# Side-chain replacements in a minibinder against an HTH luxR-type protein

The target was an HTH luxR-type domain-containing protein from Actinomycetes.

Target sequence: MSEQTRILDGAELLRAHLVAPDERTAAGLVAVLARAGVPVVPLDGAPEAPVVAAGRTVEEAVQACPEPVREGKYGLLVVADTVAPAAVRRAVRAGIRTMLPRAGVTPARLATALQSALYGDGWMPYSVLVRLLGTAPPAGGGQPPIGGLTARQSLVLRMIADGHGNAAIARDLSCSEHTVKNVIYDLMARLQVNNRAHAVAQGIRTGLI

Starting binder sequence: MDELIEVLEIALRFAGGLPLPEHKRLIKLAKAKVAAVEGPTPAQQARADELIERMVEQYHAQRRDILGDDDPEDV

The two are predicted to dock like this:
Amino acid sequence: MSEQTRILDGAELLRAHLVAPDERTAAGLVAVLARAGVPVVPLDGAPEAPVVAAGRTVEEAVQACPEPVREGKYGLLVVADTVAPAAVRRAVRAGIRTMLPRAGVTPARLATALQSALYGDGWMPYSVLVRLLGTAPPAGGGQPPIGGLTARQSLVLRMIADGHGNAAIARDLSCSEHTVKNVIYDLMARLQVNNRAHAVAQGIRTGLI
Amino acid sequence: MDELIEVLEIALRFAGGLPLPEHKRLIKLAKAKVAAVEGPTPAQQARADELIERMVEQYHAQRRDILGDDDPEDV
Repeated sequence: MSEQTRILDGAELLRAHLVAPDERTAAGLVAVLARAGVPVVPLDGAPEAPVVAAGRTVEEAVQACPEPVREGKYGLLVVADTVAPAAVRRAVRAGIRTMLPRAGVTPARLATALQSALYGDGWMPYSVLVRLLGTAPPAGGGQPPIGGLTARQSLVLRMIADGHGNAAIARDLSCSEHTVKNVIYDLMARLQVNNRAHAVAQGIRTGLI
Repeated sequence: MDELIEVLEIALRFAGGLPLPEHKRLIKLAKAKVAAVEGPTPAQQARADELIERMVEQYHAQRRDILGDDDPEDV
């Protein structure tokens, strides 16, 4: 199957409507949309195109939209300066499925979010989802680690730094090597690194080990 | 607990659009939040466990799509 067939799918045909609270916000979003290959068109000229609605809050963005948009007749992406957890929950209950903090806007994220809005899927960035989970804080069992790693993760990272393999780590932790692999994947994700050597270097740089 | 279940339902709907490391981190955070709840009813616990299981299944499907196969991974 050729790459050209996949290149012609969907994203090159995207257009969007824009509802924005002021000219500066509109111009900024038009520019990012243009970089994503998404021209902005009038609402009545392309009824299948999704709407980008911008505002300070999710509610403000939605309330600025014409009634057909609020009634769900268009795919809708909300771009808000503040995306508070309670506002996200209310928006999801109201059928809004695609939200993005303005600070997180990039051409790639806009394109992904617009395709999701067009097809009725949902899309939210990790930062929004983490904040949602944070509104139900742990009752005490899973405390956030000081400095970014749990005690178990710090121990594993220290053993890696000492040159131990997964088998030795598994023996020390009384667990399987599969479990050690998962702890290592978690700590690498937390440190935003791609391999063991980078994890050790980052841990030393940030004082975690 | 009922608020956490609502948040898990939202997370399940949206986590599939995340890069693999963020998807995995979100599941681990969700597990920690569920484990920290005091005194859930059996029905609440079962629902939360089901949602987490579905998030894990979603993660494995995404991992398979992106990476091809099949390093077994415990999430």

All complexes were modeled, and the binding outcomes drawn from them are predictions rather than measurements.

## 1. K24V + K33S

Applied to the starting binder, the first template, K24V + K33S had a neutral predicted effect and was not adopted. In binder helix 2, neither lysine nor valine at position 24 held a steady target contact. K33 had only grazed target L133, G134, A136 and P137, and serine still grazed L133, so little appeared to be lost.

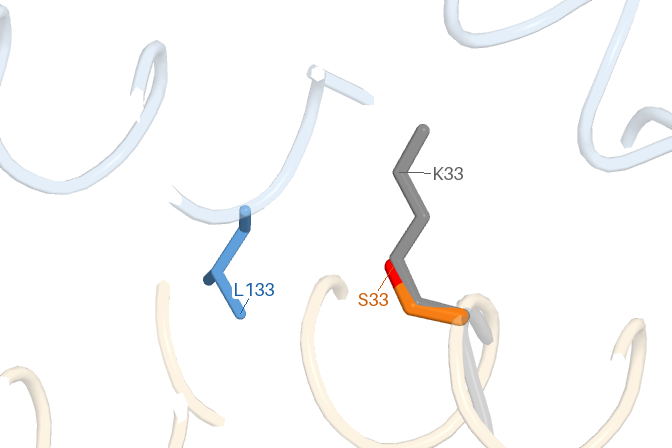
Binder K33S near target L133, with the old binder overlaid on the new pose; in close-ups the old side chain is gray, the new one orange and target residues blue. Each close-up shows one of several predicted models, with close polar atoms joined by dashes; some don't hold up in repeat predictions, and the text doesn't count them.

## 2. K24R

K24R was level with the template by the score, and lysine stayed. Arginine preserved the positive charge and likewise found no lasting partner. The pose moved and binder K33 settled against target L133, without evident benefit.

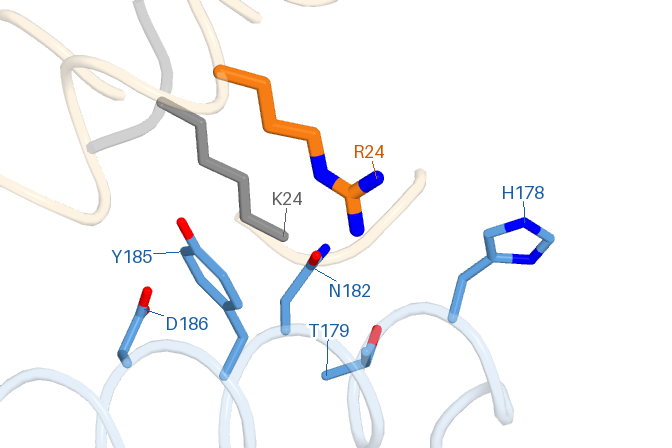
Binder K24R with target H178, T179, N182, Y185 and D186.

## 3. V7T + L8F + E22D + K24I

V7T + L8F + E22D + K24I was predicted to impair binding and was discarded. In helix 1, binder T7 retained valine's packing against target L132 and L133, adding hydrogen bonds to R89 and the L132 backbone. Binder F8 pressed more closely on target L133, D22 still met Y126, and I24 brushed Y185. As the pose shifted, binder L4 left target A136, and K33 replaced A30 against L133. A hydroxyl may have been costly in this nonpolar patch, but no replacement was isolated.

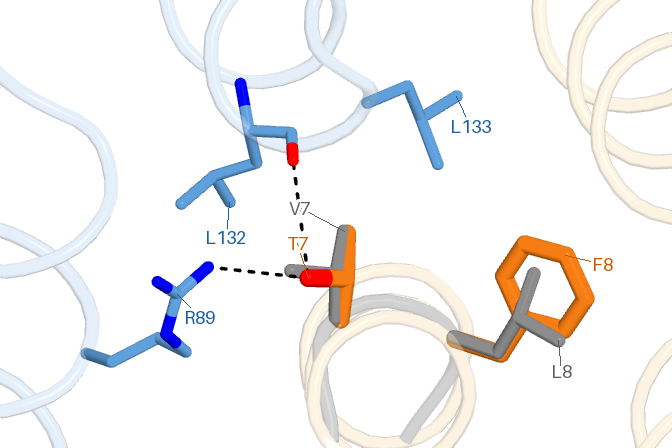
Binder V7T and L8F with target R89, L132 and L133, the old binder overlaid on the new pose.

## 4. L18V

L18V left predicted binding essentially unchanged, and the template stood. In the loop after binder helix 1, leucine had lain against target Y126 and L129, whereas the shorter valine reached only Y126. Binder L4 and A30 also lost their packing in an altered pose, yet these losses were tolerated.

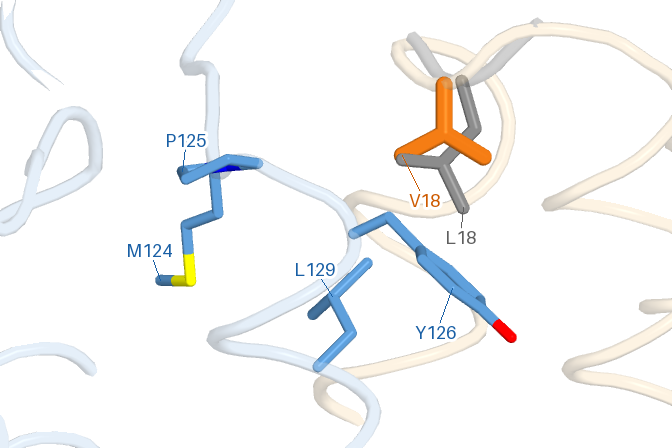
Binder L18V with target M124, P125, Y126 and L129, the old binder overlaid on the new pose.

## 5. E3Q + K24Y + L26Q + A36W

The predicted effect of E3Q + K24Y + L26Q + A36W was strongly negative, and the variant, which could not be placed reliably, was dropped. Binder E3 had formed a salt bridge with target R89, and L26 had nestled among target Y126, L129, V130 and L133; K24 and A36 had made little or no contact. Removing that charge and making the leucine polar were plausible, though inseparable, causes.

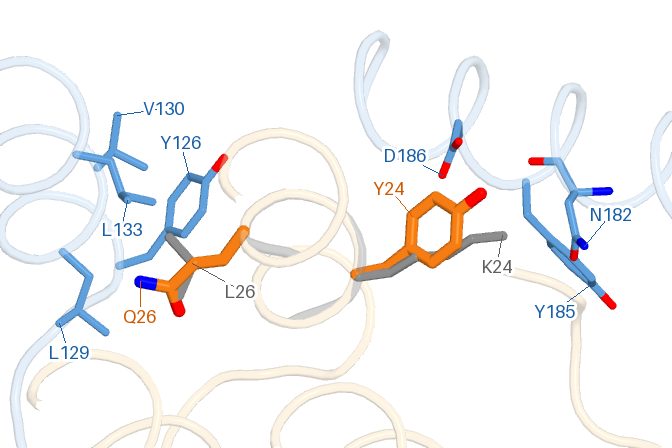
Binder L26Q and K24Y near target Y126, L129, V130, L133 and Y185, the variant overlaid on the earlier pose.

## 6. D74A

By the score, D74A was comparable to the template, which was retained. Neither residue in the binder's C-terminal tail engaged the target steadily, so the charge seemed dispensable. The pose shifted, again bringing binder K33 onto target L133.

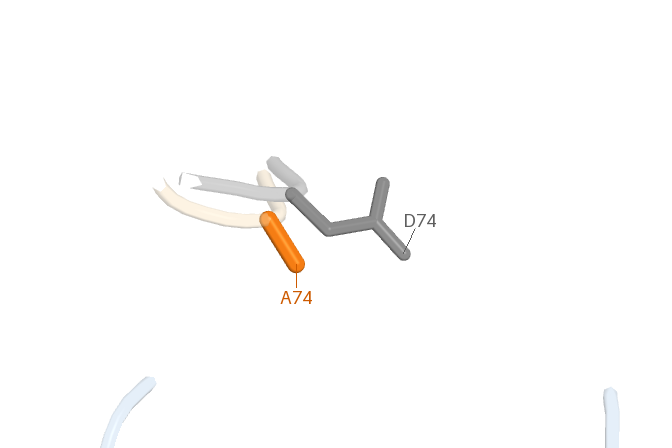
Binder D74A, the old binder overlaid on the new pose, with no target residue near enough to draw.

## 7. E6A + K24S

E6A + K24S was inferior by the score and was set aside. E6, in binder helix 1, had rested against target R89 and formed a salt bridge with R93; alanine did neither. Binder F14 gained target V92 in the shifted pose. Since position 24 remained without a partner, losing the acid beside these arginines was the likelier cause.

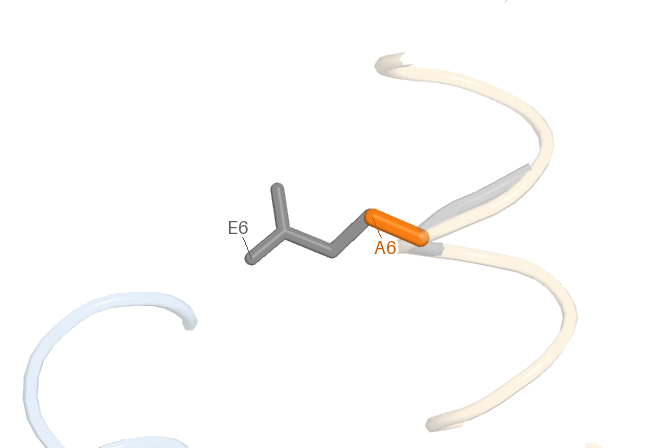
Binder E6A, the old binder overlaid on the new pose, with no target residue in drawing range.

## 8. L26M + D74L

With L26M + D74L, the predicted effect was negative, so the template was unchanged. Binder M26 kept target Y126, L129 and L133 but lost V130, while position 74 stayed free. The pose moved, costing binder E6 its packing on target R89 and A30 its packing on L133. Branched leucine may have fitted better than flexible methionine, although the tail replacement could not be excluded.

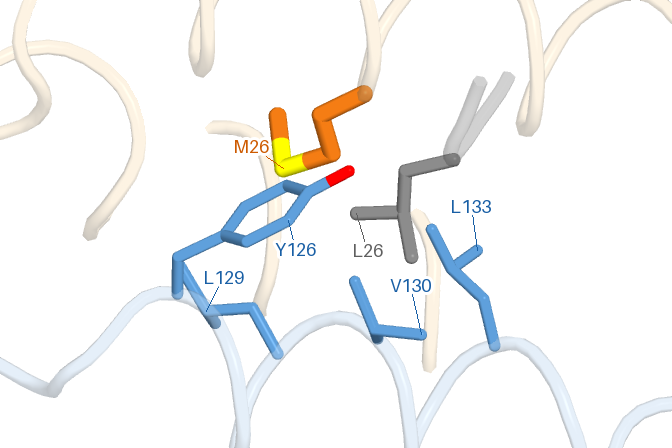
Binder L26M with target Y126, L129, V130 and L133.

## 9. P19T

P19T was predicted to improve binding and became the template. Proline in the binder's first loop had lacked steady contact, whereas threonine lay against target A189 and Q192. In the new pose, the binder G16 backbone hydrogen-bonded to target N194, binder L20 met target Y185 and F14 met V92, while L4 left A136. Removing proline's ring may have freed the loop to engage this further target surface.

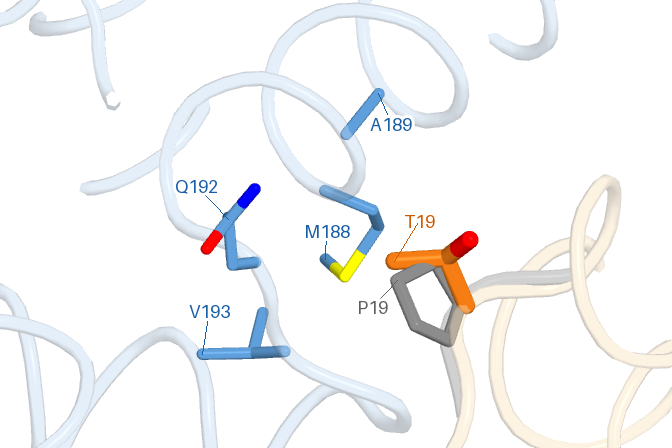
Binder P19T with target M188, A189, Q192 and V193, the old binder overlaid on the new pose.

## 10. I10M + F14T + R25L + Q62Y

I10M + F14T + R25L + Q62Y was far inferior by the score, gave no dependable pose and was rejected. Binder I10 had contacted target R89, V92 and L132, and F14 had sat among target V92, R97, G122, M124 and L129. Binder R25 had hydrogen-bonded to target Y126, while Q62 only skimmed N194. Exchanging a well-enclosed aromatic ring for small, polar threonine was a likely contributor, but was not tested alone.

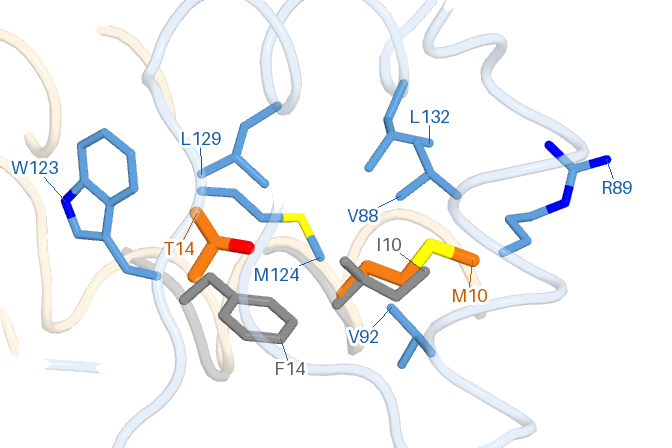
Binder F14T and I10M near target R89, V92, M124, L129 and L132, the variant overlaid on the earlier pose.

## 11. E6Y

E6Y was predicted to impair binding severely, and glutamate remained. Salt bridges to target R89 and R93 gave way to a hydrogen bond with the R93 backbone. As the pose changed, binder E3 reached target P137, but I10 lost R89 and L132, and F14 lost V92. Together with step 7, this suggested that a negative charge here helped to seat helix 1.

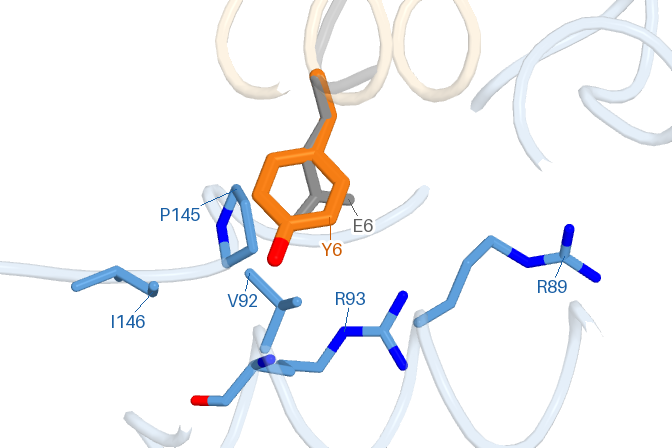
Binder E6Y with target R89, V92, R93, P145 and I146, the old binder overlaid on the new pose.

## 12. H60R + D74P

For H60R + D74P the predicted effect was positive, and both entered the template. Neither position, in binder helix 3 and the tail respectively, touched the target steadily before or after. Elsewhere, binder L67 gained target Y185, while F14 lost V92 and D70 lost a salt bridge with K181. The contacts did not explain the gain.

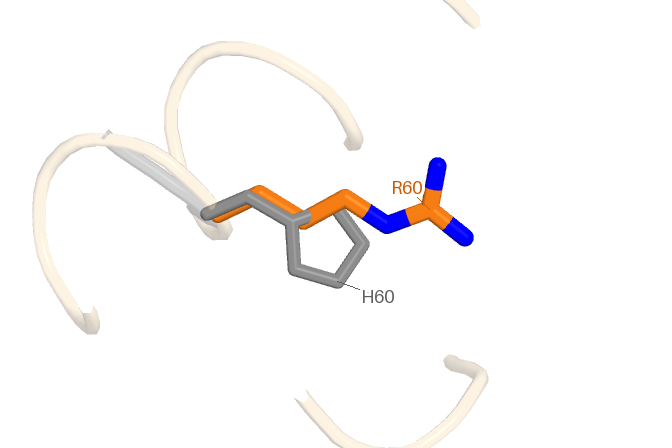
Binder H60R, with no target residue close enough to be shown.

## 13. A11L + R13Q + G16N + Q62K

A11L + R13Q + G16N + Q62K was superior by the score and was carried forward. In helix 1, binder L11 packed against target L129 and L133, where alanine had only grazed L129. Binder R13 had placed a positive charge beside target R97; glutamine hydrogen-bonded to it instead. Binder N16 lost glycine's backbone hydrogen bond to target N194 and, like position 62, merely brushed that residue.

Binder F14 and A30 recovered target V92 and L133, respectively, while E6, L26 and L29 each lost some packing. Fuller nonpolar contact and relief of charge repulsion were reasonable explanations, but neither could be credited separately.

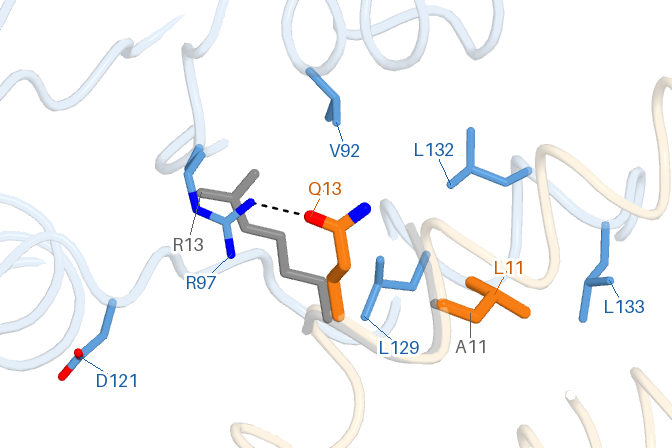
Binder R13Q and A11L with target V92, R97, D121, L129, L132 and L133.

## 14. L18Y

The predicted effect of L18Y was negative, and leucine was kept. Tyrosine preserved the contacts with target Y126 and L129 and added a hydrogen bond to the M124 backbone. Binder R25 and A30 lost their packing on target Y126 and L133, however, even as E6 gained R89 and L29 gained L133. Given that valine had been tolerated, the bulky ring may have crowded helix 2.

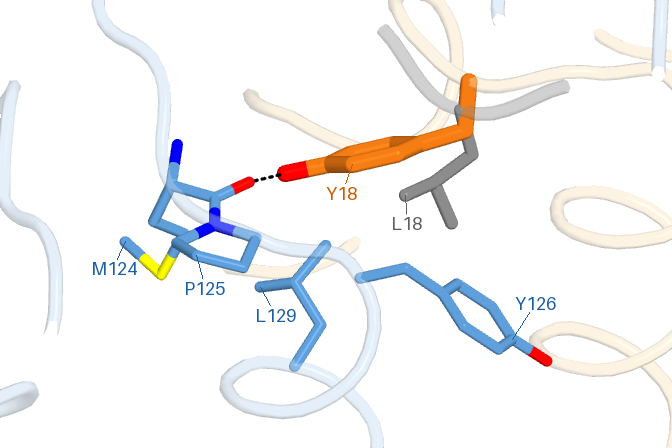
Binder L18Y with target M124, P125, Y126 and L129.

## 15. L18I + T19K + L26Y + D65A

L18I + T19K + L26Y + D65A was predicted to impair binding greatly and was not retained. Binder I18 kept leucine's partners, but K19 lost target Q192, and Y26 held only target Y126, giving up L129 and V130. Binder A65 lost a faint contact with target R196, R25 no longer packed on Y126, and E6 gained R89. The losses at positions 19 and 26 were the most plausible causes.

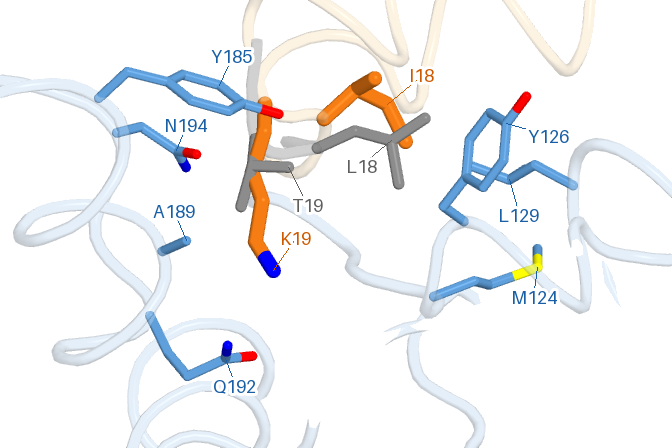
Binder L18I and T19K with target Y126, L129, Y185, A189, Q192 and N194.

## 16. G17A

G17A made no appreciable difference to predicted binding, so glycine stayed. At the end of binder helix 1, both residues hydrogen-bonded to target N194 through the backbone, which presumably explained why a methyl group mattered little.

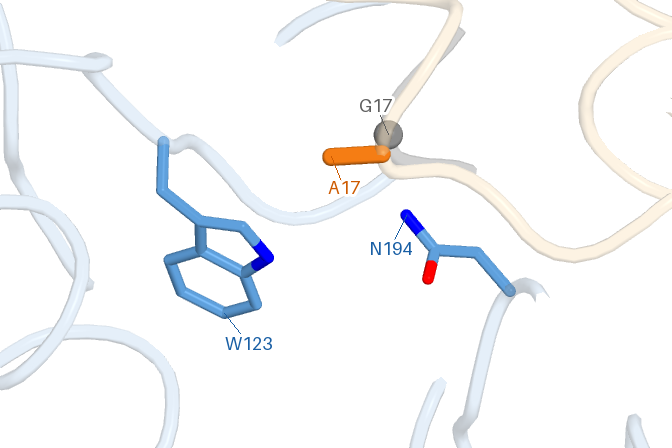
Binder G17A with target W123 and N194.

## The resulting design and the target's preferences

The best design was the template from step 13, carrying A11L + R13Q + G16N + P19T + H60R + Q62K + D74P. It was far superior to the starting binder by the score, with a confidently predicted interface.

Final binder sequence: MDELIEVLEILLQFANGLTLPEHKRLIKLAKAKVAAVEGPTPAQQARADELIERMVEQYRAKRRDILGDDDPEPV

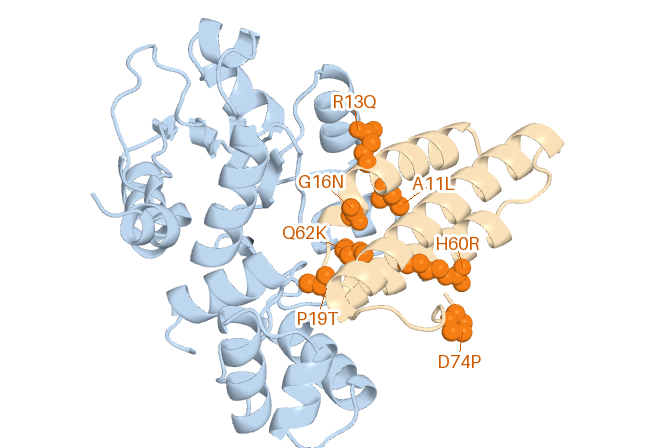
The whole final complex, with the target pale blue, the binder pale orange and side chains differing from the start as orange spheres.

The predictions favored a nonpolar binder face of V7, I10, L11, F14, L18 and L26 against target V92, M124, Y126, L129, V130, L132 and L133. The best design had an aromatic ring at position 14, and leucine at 26, where every alternative appeared in an inferior variant. Position 18 suited a branched aliphatic residue.

Beside the target's arginines, the models favored glutamate at binder position 6 for R93 and, less certainly, neutral glutamine at 13 for R97. Threonine at binder 19, against target Q192, was the only replacement shown to help on its own. Nearby, the binder G17 backbone engaged target N194, and L20 and P21 covered target Y185. Binder I66 and L67 packed on target I184, Y185 and M188, and D70 paired with target K181, although these positions were never varied.

The predictions argued against removing the acid at binder position 6, introducing bulk at 18 or leaving proline at 19. More tentatively, they disfavored polar residues at 7, 14 and 26, and new hydrogen bonds gained at the expense of existing packing or salt bridges.